The starting design is a nanobody that sits against a Band 7 domain-containing protein from Dinophyceae.

Target: MASRYQRIVAWLQVTNNQKNLARFGGGMSFCVLTMMSMKRVTPGHVGLIEDWQGTLRPYIYDDSQLVLAIPFWHRLINMRLIPVKKRYIKEFKTKDGRDVEVRLVCRLQPKVHWIPEIYYKFGKDYGRGFLEKEASVDISEVVKTRTFAELISGTEDDVDAIAEEINQRIADACQFHKIKIAKDETSIVFLDPDDDDE

Starting nanobody: EVQLVESGGGLVQAGGSLRLSCAASGFTISGKLLYWYRQAPGKEREWVAAISSENLILYADSVKGRFTISRDNSKNTVYLQMNSLKPEDTAVYYCNVDDEESNEAGYGYWGQGTQVTVSS

Co-folded model of the target and the binder:
Amino acid sequence: MASRYQRIVAWLQVTNNQKNLARFGGGMSFCVLTMMSMKRVTPGHVGLIEDWQGTLRPYIYDDSQLVLAIPFWHRLINMRLIPVKKRYIKEFKTKDGRDVEVRLVCRLQPKVHWIPEIYYKFGKDYGRGFLEKEASVDISEVVKTRTFAELISGTEDDVDAIAEEINQRIADACQFHKIKIAKDETSIVFLDPDDDDE
Amino acid sequence: EVQLVESGGGLVQAGGSLRLSCAASGFTISGKLLYWYRQAPGKEREWVAAISSENLILYADSVKGRFTISRDNSKNTVYLQMNSLKPEDTAVYYCNVDDEESNEAGYGYWGQGTQVTVSS
Repeated sequence: MASRYQRIVAWLQVTNNQKNLARFGGGMSFCVLTMMSMKRVTPGHVGLIEDWQGTLRPYIYDDSQLVLAIPFWHRLINMRLIPVKKRYIKEFKTKDGRDVEVRLVCRLQPKVHWIPEIYYKFGKDYGRGFLEKEASVDISEVVKTRTFAELISGTEDDVDAIAEEINQRIADACQFHKIKIAKDETSIVFLDPDDDDE
Repeated sequence: EVQLVESGGGLVQAGGSLRLSCAASGFTISGKLLYWYRQAPGKEREWVAAISSENLILYADSVKGRFTISRDNSKNTVYLQMNSLKPEDTAVYYCNVDDEESNEAGYGYWGQGTQVTVSS
């Protein structure tokens, strides 16, 4: 009886010490978790908080705030609001089956009120996502209707007309997806991929 | 006539302060995204600060904590308070106004610029 009672008391004291260690460790873990949860929005960007299920909070954060994003449950998504210059270089098939290198340079900006939808469509690097998913299709559809000679050896006026057709298709796609484009800064150049001067 | 006029630039010693103003005429700044840019001699124009119509405020990393952008819609004016100025802040400062609903990126109205010179 006394030894069972003494073991129960010792067990209760060990349990109480474990509770005190849990409180101390819990307090320290809470402080560390809180500090790890404090995030800042990247300069020139706005912040979105995405939970682990992919649902965005209904608020857009600026870079003047510390944002609470709990590790593993929340993610801070930085979406650039300031216009960004993007360069897109890919080879496309011409009508006659030859490869032409197309170099696109443009300046893009999201419409502020549409940033969450742009994120869902194209990701946090929306410019790259848009160019890879939408602009590439517009370029391909125009290039596949032209011969290699039309693009590389054509007159300046004829090549400029082809480039403007692509520019207009890209501008229309931007408008549809609520992405702003600087039309007068858009540059589209056609190059022979086998030219060593490149 | 649509016009942006920057003012408040000048010569200041390092560690000093300046307040830039950009007054808009011919349109309202309500509903617009407002920027400050700067261009040092021989360098590309670089973004400094932005404020949205809903007062989302953004700063370039090089000026954060030292510069403050604000807007006063009743005076149709945007401000840039520049504190703790450094010689590398020497540039022509431009304000820019962009319609948030426009399809054209970064090409609203530009001002003529105001010179800021920070001596060491």

All structures and binding effects here are computed, and none is measured. Numbering is sequential along each chain, with no antibody scheme.

The binder's CDR2 lies along the target loop from I60 to D63, while its CDR3 pairs backbone to backbone with target I181 and reaches K111, V112 and K180. Binder Y35 and W47 rest on target I82. Each variant is made from the best design so far and compared with it.

## S52T + A105V

Binder S52 in CDR2 has no steady contact, and A105 in CDR3 rests on target K180, I181 and A182. True or false: S52T + A105V strengthens binding?

True, predicted binding improves, and both edits stay. T52 grazes target L81, while V105 also reaches P83 and R107 to Q109. Valine may fill spare room, though either edit could be responsible.

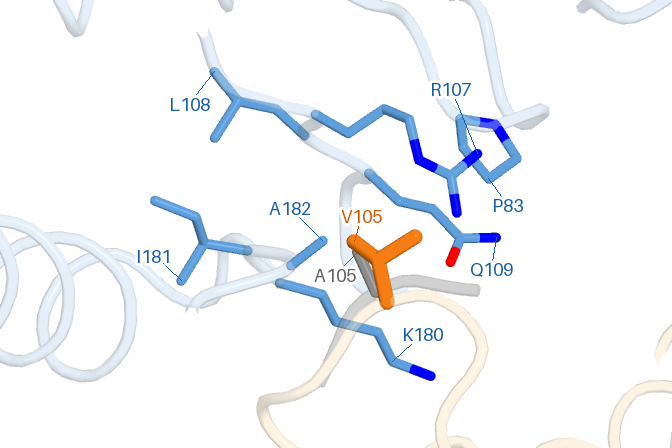
A105V, old side chain gray and new orange, with target residues including P83, Q109 and I181 in blue. Only one of the repeated predictions is pictured each time, with dashes for its possible hydrogen bonds; only those that persist from model to model count as bonds in the text.

## E100S + S102M

In CDR3, E100 lies against target V112, and S102 brushes target K111 and K180. Would E100S + S102M hurt binding?

Yes, it is predicted to hurt. Both new side chains only skim the target. The loss may reflect serine's shorter reach, or the removal of an acid near target lysines.

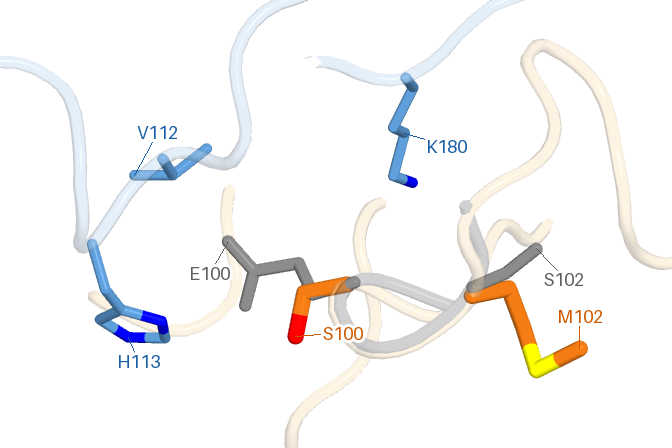
E100S + S102M beside target V112, H113 and K180.

## E100M + S102T

What does E100M + S102T do at those same positions, by target V112 and the lysines?

It greatly impairs predicted binding, and the binder cannot be placed reliably. Methionine offers length without charge, but no contacts are available to test that explanation.

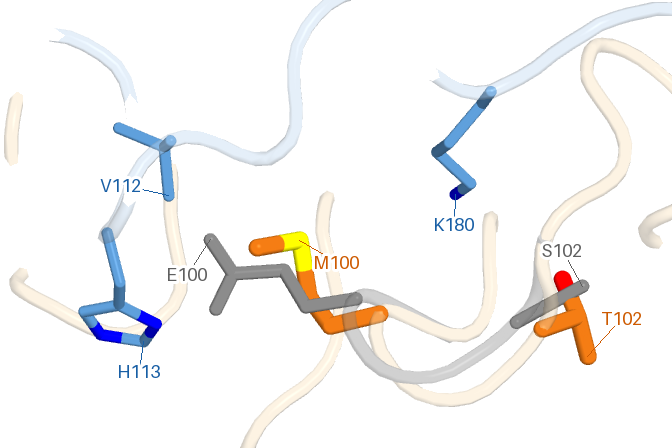
E100M + S102T with target V112, H113 and K180.

## L56F + Y59D

In CDR2, L56 rests on target I60 and D62, and Y59's backbone hydrogen-bonds to target D63. Gain, loss or no change from L56F + Y59D?

A large predicted loss. F56 additionally reaches target V46 and D59 keeps the backbone bond, but binder E100 leaves target V112. A new acid beside target D62 and D63 probably meets repulsion, and the ring may also fit poorly.

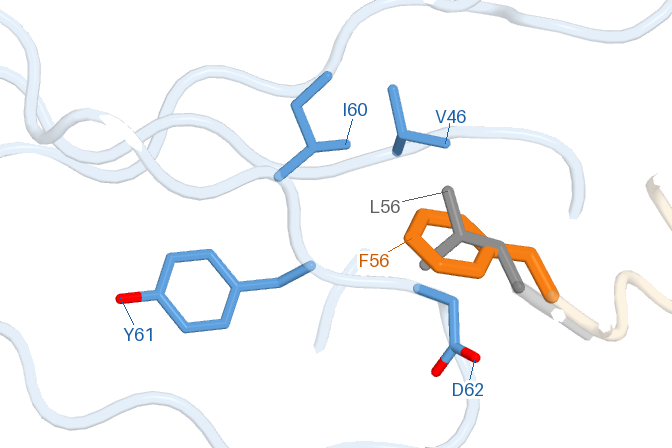
L56F among target V46, I60, Y61 and D62.

## E54D + I57H

Binder E54 hydrogen-bonds to target H113, and I57's backbone to target D62. True or false: E54D + I57H strengthens binding?

True, the prediction improves, and both edits carry forward. The same bonds persist, so the contacts do not explain the gain. Histidine may suit the acidic loop better than isoleucine.

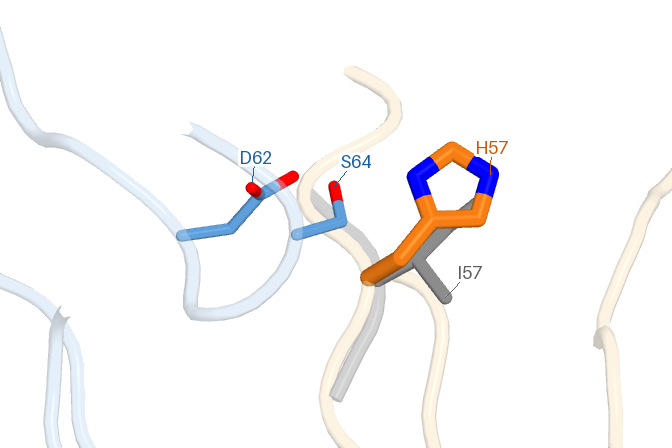
I57H beside target D62 and S64.

## H57I + E104Y

Binder H57 holds target D62 through its backbone, and E104 in CDR3 brushes target K180 and I181. Would H57I + E104Y hurt?

No, little effect is predicted, and neither edit is kept. I57 retains the bond and Y104 lies against target I181 and K183, while binder L56 loses target I60 and V105 loses target R107. These changes may cancel.

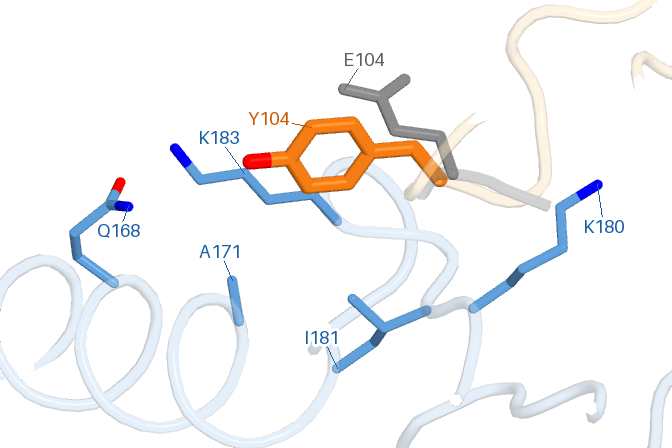
E104Y near target K180, I181 and K183.

## Y35F + D98N

Y35 in CDR1 hydrogen-bonds to target Q109, and D98 in CDR3 forms a salt bridge with target K180. What does Y35F + D98N do?

It impairs predicted binding. F35 rests on target I82 and P83 but lacks the bonding hydroxyl, and N98 makes only a neutral hydrogen bond to K180. Either polar loss could account for it.

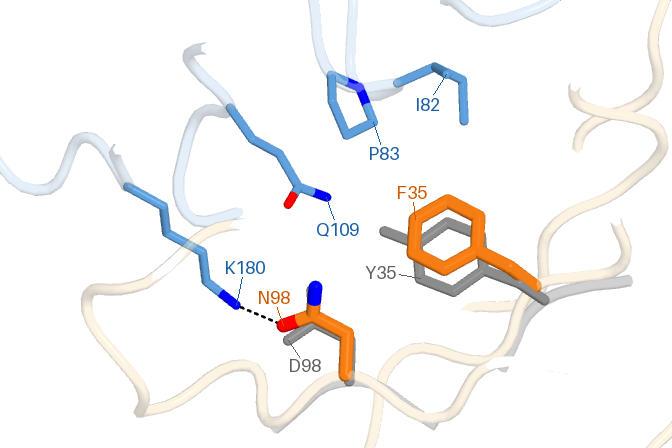
Y35F + D98N with target I82, P83, Q109 and K180.

## A50Q + V105I

A50 in CDR2 grazes target I82, and V105 nestles among target P83, Q109 and I181. Gain, loss or no change from A50Q + V105I?

A large predicted loss, despite added contacts from binder H57 and K64. I105 touches what valine did, and Q50 skims target L81, I82 and Q109. Crowding, or a poorly partnered amide, is plausible, but the contacts do not settle it.

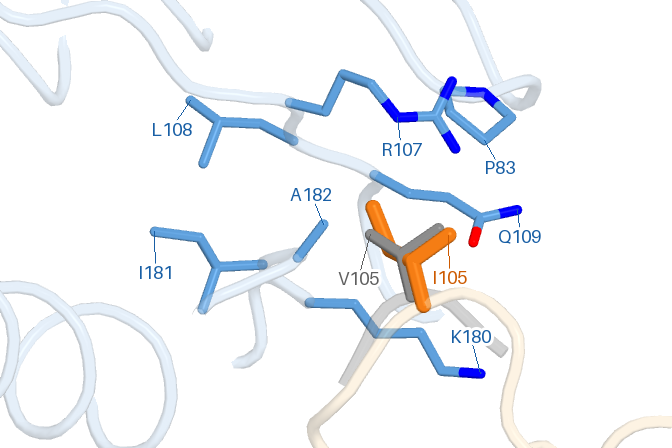
V105I among target P83, R107, Q109 and I181.

## S102T + N103L

Binder S102 brushes the target's lysines, while N103 hydrogen-bonds to target K111, touches Q175 and pairs with I181's backbone. True or false: S102T + N103L strengthens binding?

False, predicted binding weakens. T102 changes little, and L103 keeps the other contacts, but target K111 loses its bonds to both position 103 and binder E101. The amide probably helps anchor this loop.

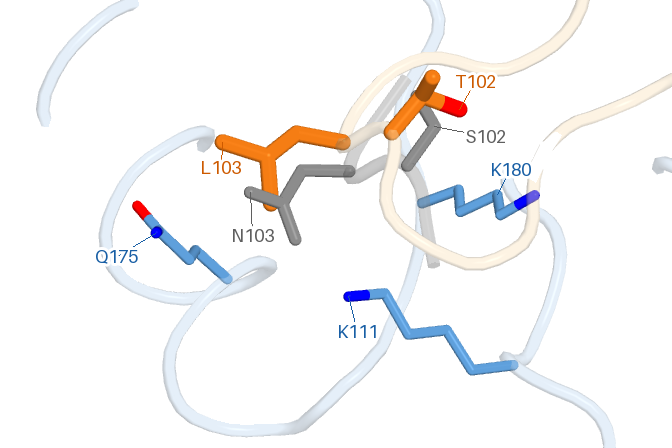
S102T + N103L near target K111, Q175 and K180.

## E100D + V105F

Binder E100 leans on target V112, and V105 pairs with target I181's backbone. Would E100D + V105F hurt?

Yes, it is expected to. D100 keeps its contact and adds a bond to V112's backbone, but F105 loses the I181 pairing and binder E101 releases target K111. The bulky ring may push CDR3 out of position.

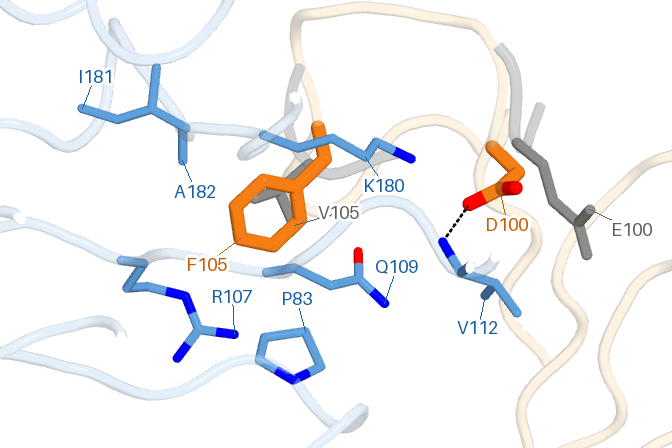
E100D + V105F with target P83, V112 and I181.

## E100S + N103T

Binder E100 touches target V112, and N103 bonds to target K111 and I181. What does E100S + N103T do?

It sharply impairs predicted binding, leaving no trustworthy placement. Shortening both side chains may loosen CDR3's hold around K111 and V112.

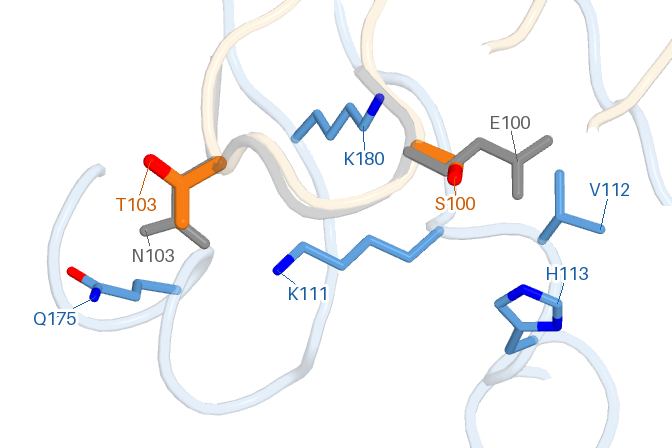
E100S + N103T near target K111, V112 and Q175.

## T52I + E100W

Binder T52 grazes target L81 and V112, and E100 also meets V112. Gain, loss or no change from T52I + E100W?

A large predicted loss, with the binder's position uncertain. Added bulk or lost charge could be responsible. Every variant replacing E100 has fared worse, though always with another edit alongside.

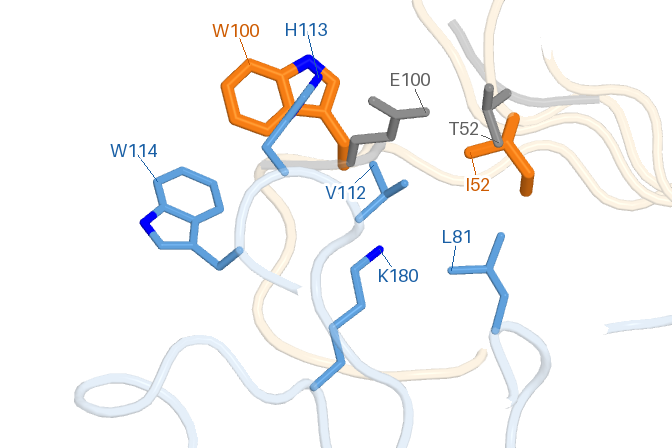
T52I + E100W near target L81, V112 and H113.

## Y59K + E104Y

Binder Y59 bonds to target D63 through its backbone, and E104 skims target K180 and I181. True or false: Y59K + E104Y strengthens binding?

True, predicted binding improves, and both edits stay. K59 adds a salt bridge to D63, and Y104 rests on target I181 and K183, although binder K64 loses some contact with D63 and V105 leaves target R107. Charge pairing is a likely contributor, consistent with the poor showing of Y59D.

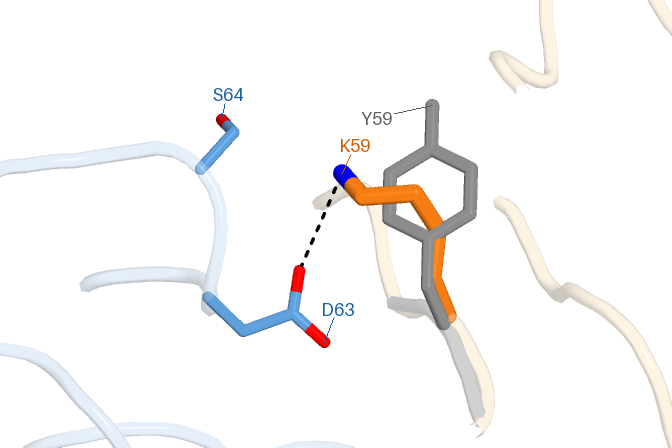
Y59K beside target D63 and S64.

## L58P + S102D

L58 in CDR2 sits against target G44, H45, D63 and L81, and S102 brushes target K111 and K180. Would L58P + S102D hurt?

Yes, it is predicted to hurt badly. P58 keeps only G44 and L81, and D102 forms no salt bridge. Proline probably underfills the site and may distort the backbone.

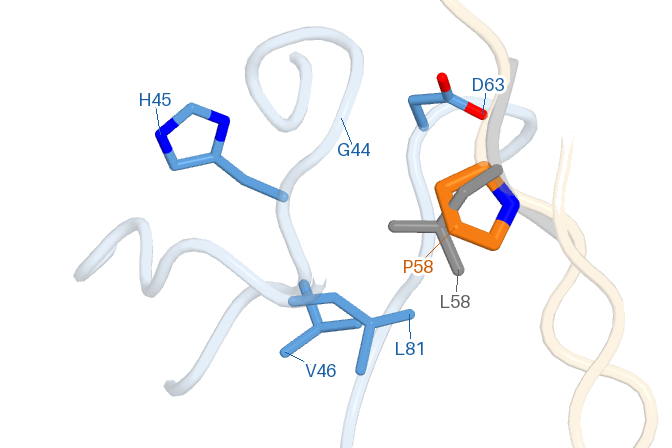
L58P among target G44, H45, D63 and L81.

## Y35F + L58F

Binder Y35 bonds to target Q109, and L58 spans target G44, H45, D63 and L81. What does Y35F + L58F do?

It greatly impairs predicted binding. F35 loses the hydrogen bond, while F58 gives up G44 and reaches target V46 and D62. The missing hydroxyl and a mismatched ring may both contribute.

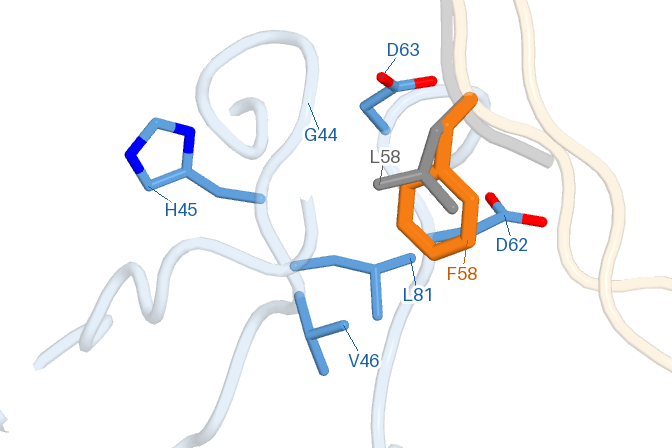
L58F among target H45, V46, D62 and L81.

## L56Y + D99Q

Binder L56 rests on target I60 and D62, and D99's backbone bonds to target K180. Gain, loss or no change from L56Y + D99Q?

A predicted loss. The old contacts survive, Y56 reaches target V112, and binder E101 gains a bond to target H113, so contacts do not explain it. An aromatic may fit poorly at 56, or the acid near K180 may be missed.

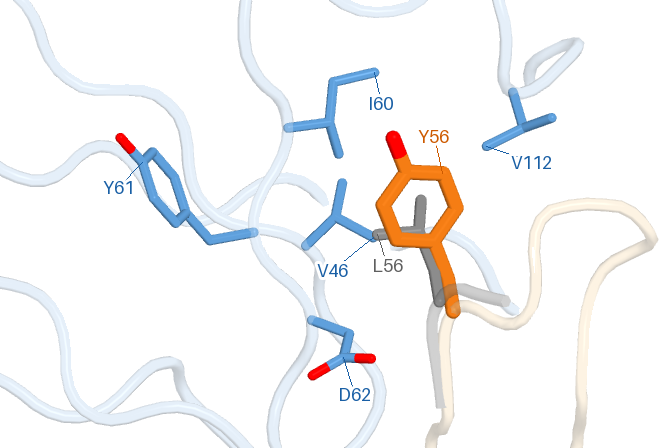
L56Y with target I60, D62 and V112.

## Y104E + V105A

Binder Y104 lies on target I181 and K183, and V105 on target P83 and K180 to A182. True or false: Y104E + V105A strengthens binding?

False, predicted binding is essentially unchanged, so Y104 and V105 remain. E104 touches target A182 and bonds to K183's backbone, while A105 loses P83 but keeps the I181 pairing. That pairing may matter more than these side chains, and their partner edits may explain the earlier gains.

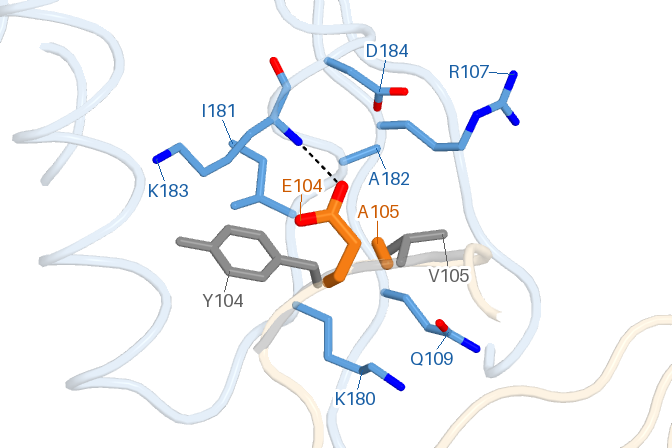
Y104E + V105A near target I181, A182 and K183.

## N55P + Y107L

N55 in CDR2 grazes target D62, and Y107 in CDR3 grazes target K183. Would N55P + Y107L hurt?

No, it is predicted to help, and both edits are kept. P55 still only grazes D62, and L107 has no steady contact. Proline may stiffen the CDR2 turn, but the contacts offer no explanation.

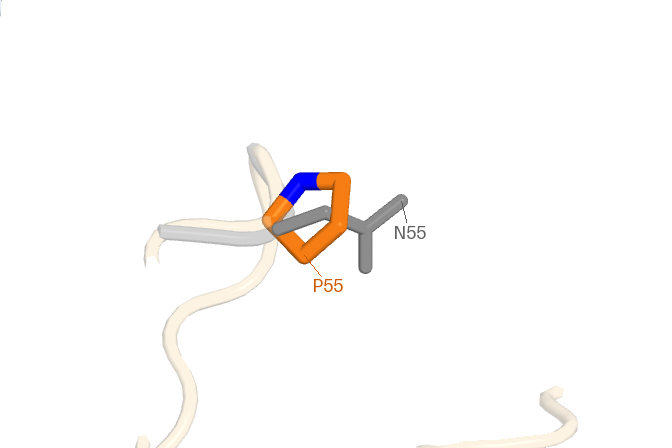
N55P, with no target residue close enough to be drawn.

## What does this target want?

The best design overall combines S52T + E54D + N55P + I57H + Y59K + E104Y + A105V + Y107L. It is predicted to bind far better than the start, with a confidently modelled interface.

Final nanobody: EVQLVESGGGLVQAGGSLRLSCAASGFTISGKLLYWYRQAPGKEREWVAAITSDPLHLKADSVKGRFTISRDNSKNTVYLQMNSLKPEDTAVYYCNVDDEESNYVGLGYWGQGTQVTVSS

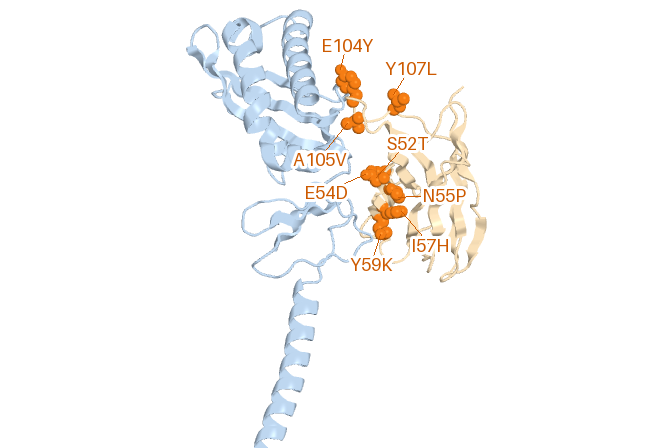
The final complex, target pale blue and binder pale orange, with side chains that differ from the start as orange spheres.

Since edits came in pairs, preferences at individual positions are inferences. At the target's acidic loop, the predictions favor lysine at binder 59 for D63, with histidine at 57 bonding to D62 and leucines at 56 and 58 for packing. Binder Y35 supplies a hydroxyl for target Q109, D54 an acid for target H113, and W47 a ring against target I82.

In CDR3, they favor acidic D98 for target K180, E100 against target V112, and the N103 amide for target K111. Binder 103 and 105 should keep their backbone pairing with target I181, with a small valine or alanine at 105, while 104 accepts tyrosine or glutamate.

The predictions discourage an acid at binder 59, aromatics at 56 or 58, proline at 58, extra bulk at 50 or 105, and replacing Y35, D98, E100 or N103.